# Antibody Fv variants against the LamD-like capsid decoration protein

The target is the LamD-like capsid decoration protein from Zierdtviridae.

Target sequence: MAGLTPTRTNNQNVRDHTWLASREGVENARSITLHYASLNAAGTHKLENWVRGGTPLGEITTAGATKGQLGLYDPTATDGRQKHAGFLLDSVQLSDPVTGQANTPITGALHQRGQVLVNRLPVAFDASDADVSPYFIYRTQ

Starting Fv, numbered sequentially along each chain: VH: EVQLVQSGAEVKKPGSSVKVSCKASGYTFTDYAMHWVRQAPGQGLEWIGEIKILRDKTKYNQKFKDRATLTVDKSTSTAYMELSSLRSEDTAVYYCARTDLRYGTYELDVWGQGTLVTVSS VL: DIQMTQSPSSVSASVGDRVTITCKASQSISYGLAWYQQKPGKSPKLLIYKASTLQSGVPSRFSDSGSGTDFTLTISSLQPEDFATYFCQQYGLSPFTFGGGTKVEIK

Modelled complex:
């Protein structure tokens, strides 16, 4: 078919894995639905309408329409997000860049085990907190 | 309006303790961590530690861990820093400053006015 | 611990000059750097966090740049109210650490 050329938007920063210290667990990442409202909050985890890979996530456990969704890890939350479940593996677009409409449902991949470079995460992350997932080795280099 | 109001200046003898208070108003106290930072005369800023208020979780700069105690009274929205075994080198202005924990950022967006602690014999 | 090396320790400049202040981190930081302004007798005031986000009410003549280990604060056209001491701070890893400060003085 003459004239077909693939787009050069080859997931440029979508798979920025500089925060991974190992590939352990990458191929077994859990498919998840993201919680729009908590992830749409202002913060360093966002770049425009995208959530950055490496964003720490927690699972909503309170009853309701959002139960089971993964939102922004928040140590002050009471809806289940105060318990660290893992990290968003790849950057995910939250909303349409033209219309501004939320991309619901928003699908992502949850990285659940491996080695993480804490100083390369997109947010400040205190690996010594009691509710931080024990299935990672947290490193600074 | 958000405010952090600290207790007044103190003069202390070497070997004694000081307890500085920091009363918060205008925001939800438990959504934040309170930090303590000091500044010796003519010098830079030195982080002492933080208390994550909701669960009373403390972290200390290793330099101070044996002498500093951070506490809060949630009912009065007041944070306290106690520094024991004072020496002349502890003469400084002590600041409280808050960090919003909800969004994974740890900048110090509001500071108290500072409390001068002078340690002299 | 991440040490923050700030330079210069002082700069003498005129109103309208461009002033650049640098901080160097002892290890790479992908986020977590803030800049503060402190005037004599006052507590520090947050200017820029996340190495690019201006605090509300901060004039646009303040900007920063940098990544990894090298970060800069730029005042594009110095104003009389900008004479102060400036500090960088990393908040990526505990203990949180500050640069030694840069005093900006009128020539």
């Amino acid at each position: 078919m003459a004239g077909l050329t693939p787009t050069r938007t080859n997931n440029q920063n979508v798979r920025d894995h500089t925060w991974l210290a190992s590939r352990e667990g990458v191929e077994n990442a859990r498919s998840i639905t993201l919680h729009y409202a908590s992830l749409n909050a202002a913060g360093t985890h966002k770049l425009e309408n995208w959530v950055r890979g490496g964003t720490p996530l927690g699972e909503i456990t309170t009853a309701g329409a959002t139960k089971g969704q993964l939102g922004l890890y928040d140590p002050t939350a009471t809806d289940g997000r105060q318990k660290h479940a893992g990290f968003l593996l790849d950057s995910v677009q939250l909303s349409d860049p033209v219309t501004g409409q939320a991309n619901t449902p928003i699908t992502g991949a949850l990285h659940q085990r491996g080695q993480v470079l804490v100083n390369r995460l997109p947010v400040a992350f205190d690996a010594s907190d009691a509710d931080v997932s024990p299935y990672f080795i947290y490193r600074t280099q | 309006e958000v405010q952090l109001v600290q207790s007044g200046a103190e003069v202390k003898k070497p070997g004694s303790s000081v307890k500085v208070s920091c009363k918060a108003s205008g925001y939800t106290f438990t959504d934040y961590a309170m930090h303590w930072v000091r500044q010796a005369p003519g010098q830079g800023l030195e982080w002492i530690g933080e208390i994550k208020i909701l669960r009373d979780k403390t972290k200390y700069n290793q330099k101070f861990k044996d002498r500093a105690t951070l506490t809060v009274d949630k009912s009065t929205s007041t944070a306290y820093m106690e520094l024991s075994s004072l020496r002349s080198e502890d003469t400084a202005v002590y600041y409280c400053a808050r960090t919003d924990l909800r969004y994974g950022t740890y900048e110090l967006d509001v500071w108290g006015q500072g409390t001068l602690v002078t340690v002299s014999s | 611990d991440i040490q923050m090396t700030q330079s210069p320790s002082s700069v003498s400049a005129s109103v309208g000059d461009r002033v650049t202040i640098t901080c160097k981190a002892s290890q790479s930081i992908s986020y977590g750097l803030a800049w503060y302004q402190q005037k004599p007798g006052k507590s520090p005031k947050l200017l820029i966090y996340k190495a690019s986000t201006l605090q509300s009410g901060v004039p646009s003549r303040f900007s920063d740049s940098g990544s990894g280990t090298d970060f800069t604060l730029t005042i594009s056209s110095l104003q009389p109210e900008d004479f102060a001491t400036y500090f960088c701070q990393q908040y990526g890893l505990s203990p949180f650490t500050f640069g030694g400060g840069t005093k900006v003085e009128i020539k």

All structures and binding effects here are model predictions, not laboratory measurements.

## 1. Light-chain Y31->D

The starting Fv is the first baseline. Its light-chain Y31, in CDR-L1, rests against target P122 and V123. Predicted effect on affinity, Y31->D: severely detrimental.

The mutant cannot be placed reliably on the target, so there are no new contacts to read. Proline and valine offer a nonpolar surface, which probably suits an aromatic ring much better than a short, charged side chain that is costly to pull out of water. Tyrosine stays.

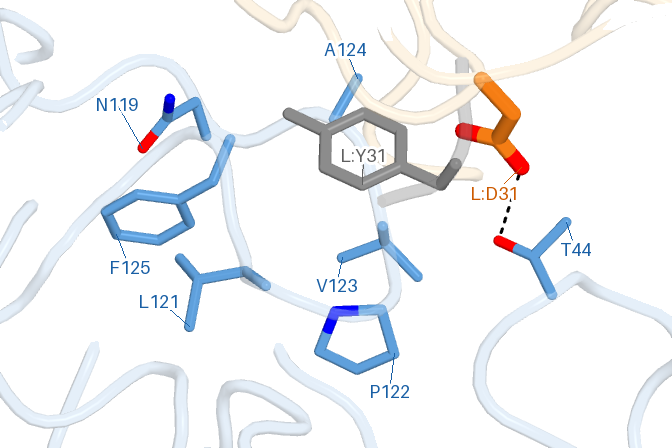
Light-chain Y31->D, with the old side chain in gray, the new one in orange and target residues, including P122 and V123, in blue. Only one of the repeated predictions is pictured each time, with dashes for its possible hydrogen bonds; the text goes by what most predictions agree on, which may be fewer bonds.

## 2. Light-chain K50->P

Light-chain K50, in CDR-L2, only grazes target T44. All told, the K50->P variant is predicted to bind about as well as the baseline.

Proline grazes T44 too, and light-chain Y91 settles against target A124. The lysine's charge apparently contributes little here. The substitution is not kept.

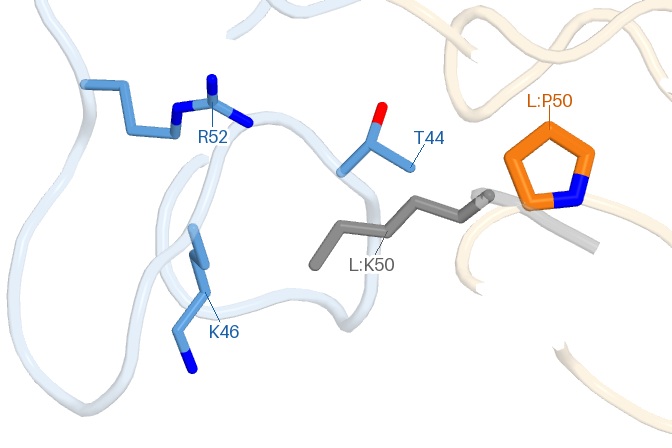
Light-chain K50->P with target T44, K46 and R52.

## 3. Light-chain Y91->R

In CDR-L3, light-chain Y91 makes marginal contact with target A124. Y91->R strengthens predicted binding to the target.

Arginine's contact with A124 is just as marginal, and light-chain S30 loses its hydrogen bond to the backbone of target L121. These contacts do not explain the gain. The R91 mutant becomes the baseline.

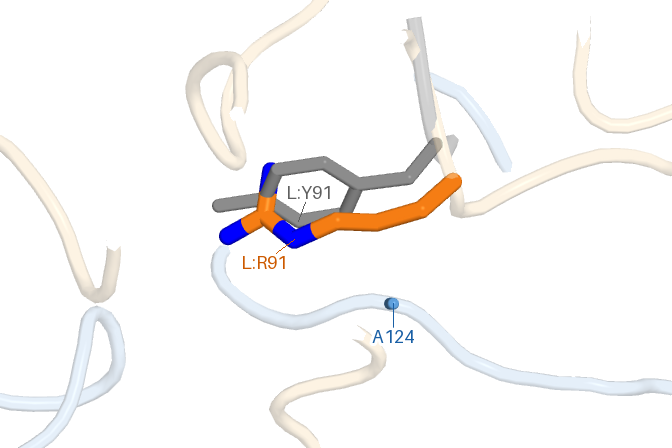
Light-chain Y91->R with target A124.

## 4. Light-chain G92->M

Light-chain G92, next to the new arginine, lightly brushes target A124 and F125. With G92->M applied, binding is expected to be greatly reduced.

No dependable bound arrangement emerges. In this version of CDR-L3, the added bulk or the loss of glycine's flexibility may be hard to accommodate, though no contacts are available to check that. The baseline keeps glycine.

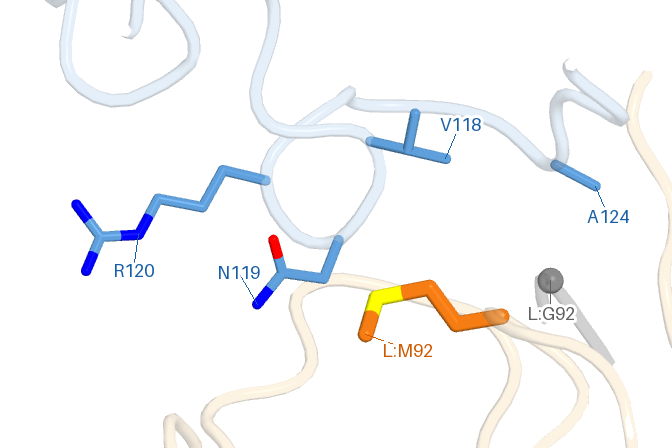
Light-chain G92->M with target V118, N119, R120 and A124.

## 5. Heavy-chain D31->L

Heavy-chain D31, in CDR-H1, just reaches target T76. Predicted effect on affinity, D31->L: beneficial.

Leucine sits snugly against T76. Heavy-chain K57 gains a hydrogen bond to target S128, while heavy-chain R55 loses its bond to the backbone of target P75. The benefit could come from nonpolar contact with the threonine, or from removing a negative charge near a target loop that carries D74. L31 is carried forward.

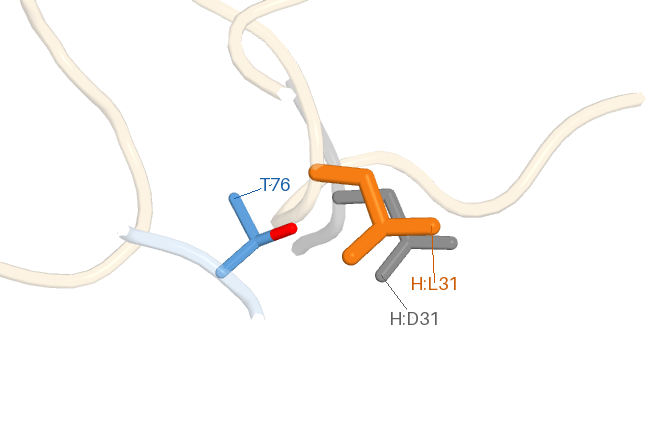
Heavy-chain D31->L with target T76.

## 6. Light-chain R91->Y

Light-chain R91 now skims target T44 and A124, and this substitution restores the starting residue. All told, the R91->Y variant is predicted to bind the target more strongly.

This time the tyrosine lies against A124. Heavy-chain T105 also meets target T44, and light-chain Y31 forms a backbone-to-backbone hydrogen bond with target L121.

The opposite swap was also favored in mutant 3, so neither residue is simply superior. The backgrounds differ only at heavy-chain position 31, and L31 may shift the Fv enough for the ring to fit more closely. The new baseline is the starting Fv plus heavy-chain D31->L.

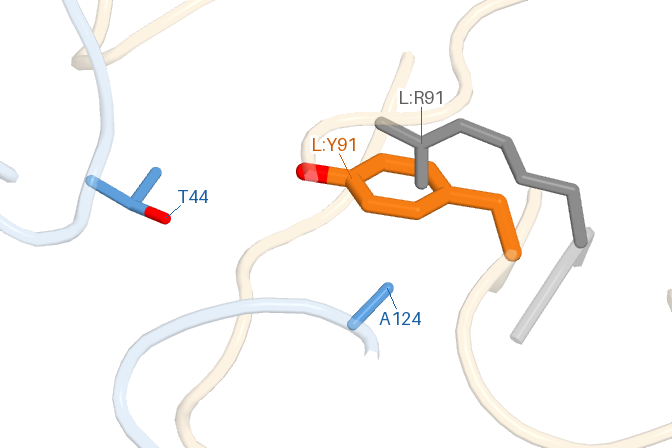
Light-chain R91->Y with target T44 and A124.

## 7. Light-chain Y49->I

Light-chain Y49 is a framework residue with no consistent target contact. Y49->I leaves predicted binding essentially unchanged.

Isoleucine does not engage the target either, but CDR-L1 rearranges its contacts. Light-chain S30 moves its hydrogen bond from the backbone of target R120 to that of L121. Light-chain Y31 gives up target N119 and its backbone bond with L121, instead touching T44 and hydrogen bonding to R52. These trades seem to cancel, and the baseline stands.

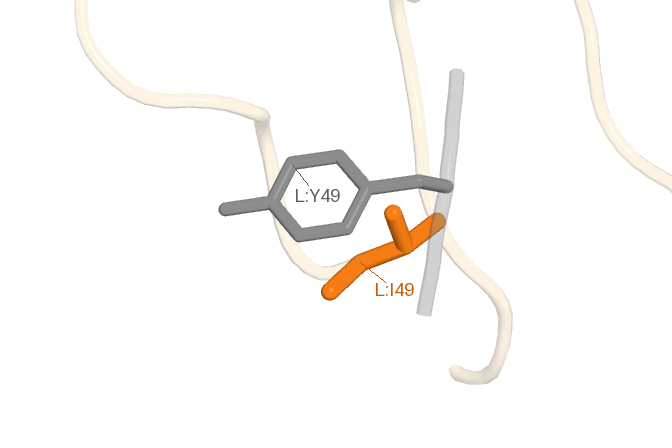
Light-chain Y49->I, with no target residue near enough to show.

## 8. Light-chain S52->Y

Light-chain S52, in CDR-L2, has no regular partner on the target. With S52->Y applied, binding is expected to be maintained.

The much larger tyrosine finds no partner either, which suggests that this position lies outside the working interface. Serine is retained.

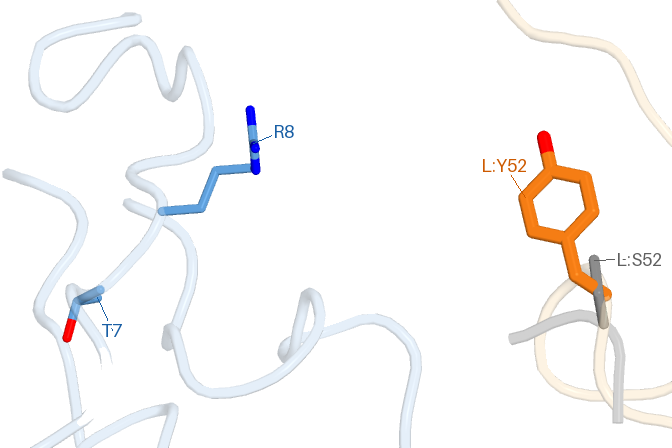
Light-chain S52->Y with target T7 and R8.

## 9. Light-chain T53->S

The neighboring light-chain T53 also makes no lasting contact with the target. Effect on affinity, T53->S: little or none expected.

Serine keeps the hydroxyl, drops a methyl group and remains unengaged, so there is probably little to gain or lose. The baseline is unchanged.

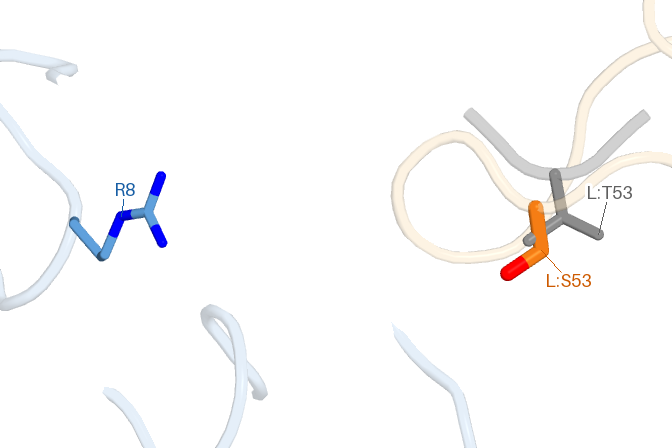
Light-chain T53->S with target R8.

## 10. Light-chain G92->M

Light-chain G92 still only brushes target A124 and F125, but the baseline now has light-chain Y91 and heavy-chain L31. All told, this G92->M variant is predicted to bind the target more strongly.

Methionine nestles against target N119, V123 and A124, and heavy-chain T105 adds contact with target G43. Light-chain S30 switches its hydrogen bond from the backbone of target R120 to L121. Light-chain Y31 picks up target T44 while losing N119 and its backbone bond with L121. Similar CDR-L1 shifts brought no gain in mutant 7, so the likelier source is methionine's flexible, nonpolar side chain filling space that glycine leaves open.

The same substitution caused a large predicted loss in mutant 4. Having tyrosine rather than arginine next door is a plausible reason for the reversal, but heavy-chain position 31 also differs, and nothing separates the two. M92 joins the baseline.

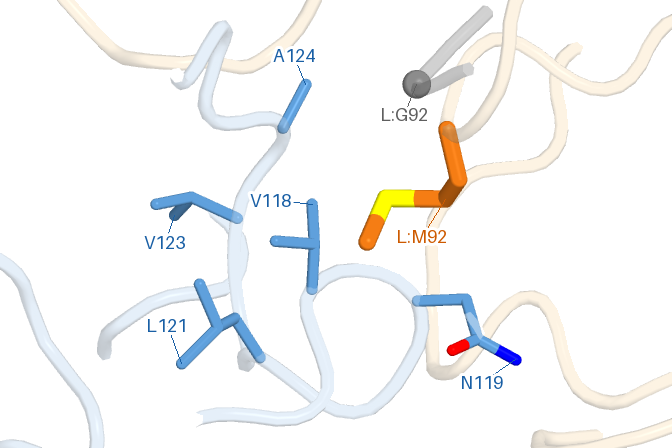
Light-chain G92->M with target V118, N119, L121, V123 and A124.

## 11. Heavy-chain K52->L

Heavy-chain K52, in CDR-H2, forms salt bridges with target D126 and D129. K52->L weakens predicted binding to the target.

Leucine holds no stable contact, and heavy-chain K57 loses both its bridge to D129 and its packing against target S128. Heavy-chain R55 does pick up D129 and the backbone of target P75, and heavy-chain E50 no longer sits near the like-charged D126, but that apparently falls short of compensating. This acidic loop likely needs a positive partner at this position, so K52 stays.

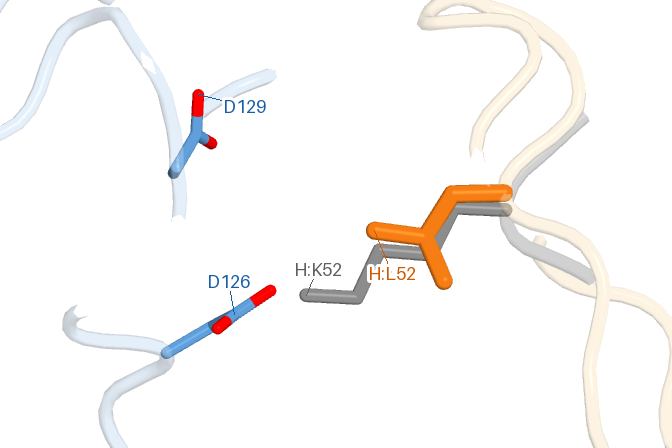
Heavy-chain K52->L with target D126 and D129.

## 12. Heavy-chain Y103->F

Heavy-chain Y103, in CDR-H3, leans on target A41. With Y103->F applied, modelled binding is roughly maintained.

Phenylalanine keeps that contact, suggesting that the hydroxyl is dispensable. Light-chain K50 trades its contact with target A42 for a backbone-to-backbone hydrogen bond with G43. The substitution is not carried forward.

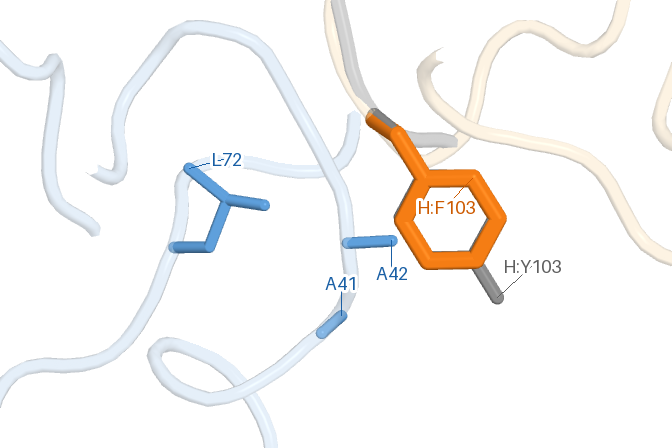
Heavy-chain Y103->F with target A41, A42 and L72.

## 13. Heavy-chain L31->G

Heavy-chain L31 lies against target T76, and glycine removes the side chain entirely. Effect on affinity, L31->G: little or none expected.

Glycine scarcely reaches T76, and light-chain K50 makes the same trade as in mutant 12. If leucine's packing can go at so little cost, the gain in mutant 5 may owe more to removing aspartate, although the background has changed since then. The baseline keeps L31.

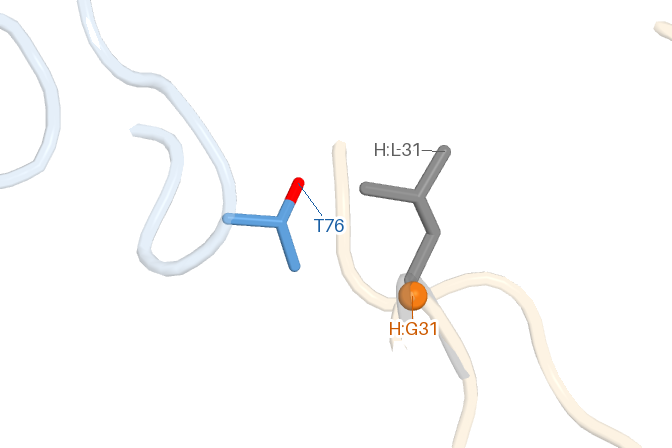
Heavy-chain L31->G with target T76.

## 14. Heavy-chain Y106->F

Heavy-chain Y106, in CDR-H3, presses against target A124. All told, the Y106->F variant is predicted to bind much like the baseline.

The ring stays on A124, so again the hydroxyl seems unnecessary. Light-chain K50 gains contact with target T44, while heavy-chain L31 loses target T76 and heavy-chain T105 loses target G43 and T44. Tyrosine remains in the baseline.

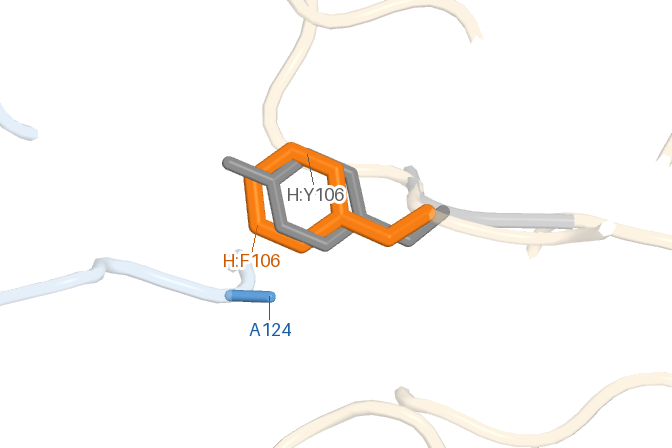
Heavy-chain Y106->F with target A124.

## 15. Heavy-chain K57->N

Heavy-chain K57, in CDR-H2, forms salt bridges with target D126 and D129. It also rests on target S128, hydrogen bonding to its side chain and backbone. K57->N leaves predicted binding about the same.

Asparagine hardly reaches any of these residues, so the contacts alone do not explain the result. Exposed salt bridges often yield little net energy because water competes for the charges, and heavy-chain K52 and K59 may already satisfy this loop. K57 is retained.

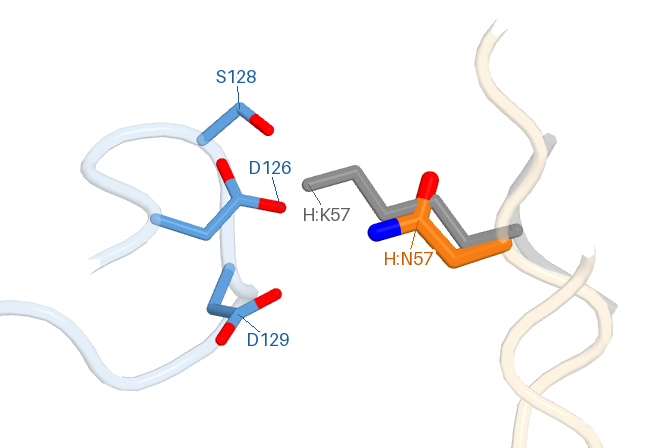
Heavy-chain K57->N with target D126, S128 and D129.

## The best design and what the target favors

The best design is mutant 10, heavy-chain D31->L/light-chain G92->M. It is predicted to bind far better than the starting Fv, and its interface is modelled with confidence.

Final sequence: VH: EVQLVQSGAEVKKPGSSVKVSCKASGYTFTLYAMHWVRQAPGQGLEWIGEIKILRDKTKYNQKFKDRATLTVDKSTSTAYMELSSLRSEDTAVYYCARTDLRYGTYELDVWGQGTLVTVSS VL: DIQMTQSPSSVSASVGDRVTITCKASQSISYGLAWYQQKPGKSPKLLIYKASTLQSGVPSRFSDSGSGTDFTLTISSLQPEDFATYFCQQYMLSPFTFGGGTKVEIK

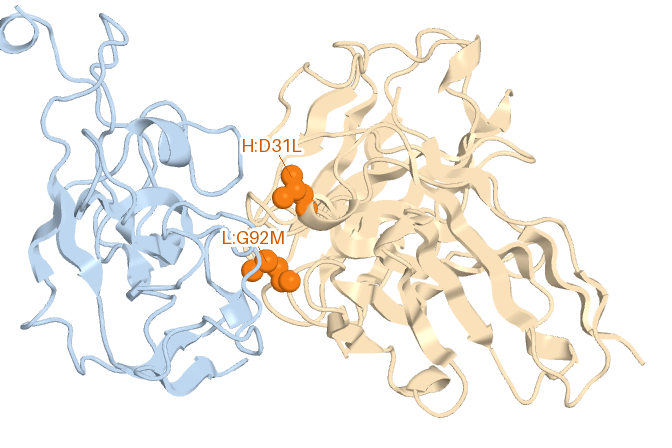
The whole final complex, with the target in pale blue, the Fv in pale orange and the side chains that differ from the start as orange spheres.

The predictions favor nonpolar coverage of the target stretch from N119 to A124. That means an aromatic ring at light-chain 31, which ends up against target T44, R52 and P122, and methionine at light-chain 92 in the company of light-chain Y91 and heavy-chain L31. CDR-H3 adds a backbone hydrogen bond from heavy-chain G104 to target A124, plus rings at heavy-chain 103 and 106 on target A41 and A124. Tyrosine or phenylalanine serves at either position.

Opposite target D126 and D129, the predictions favor positive charge, with heavy-chain K52 apparently mattering more than K57. Near target T76, they favor an uncharged residue at heavy-chain 31, where size seems secondary. The substitutions tried at light-chain 49, 50, 52 and 53 make little predicted difference.

The predictions argue against aspartate at position 31 of either chain, leucine in place of heavy-chain K52, and light-chain M92 in the background of light-chain R91 and heavy-chain D31.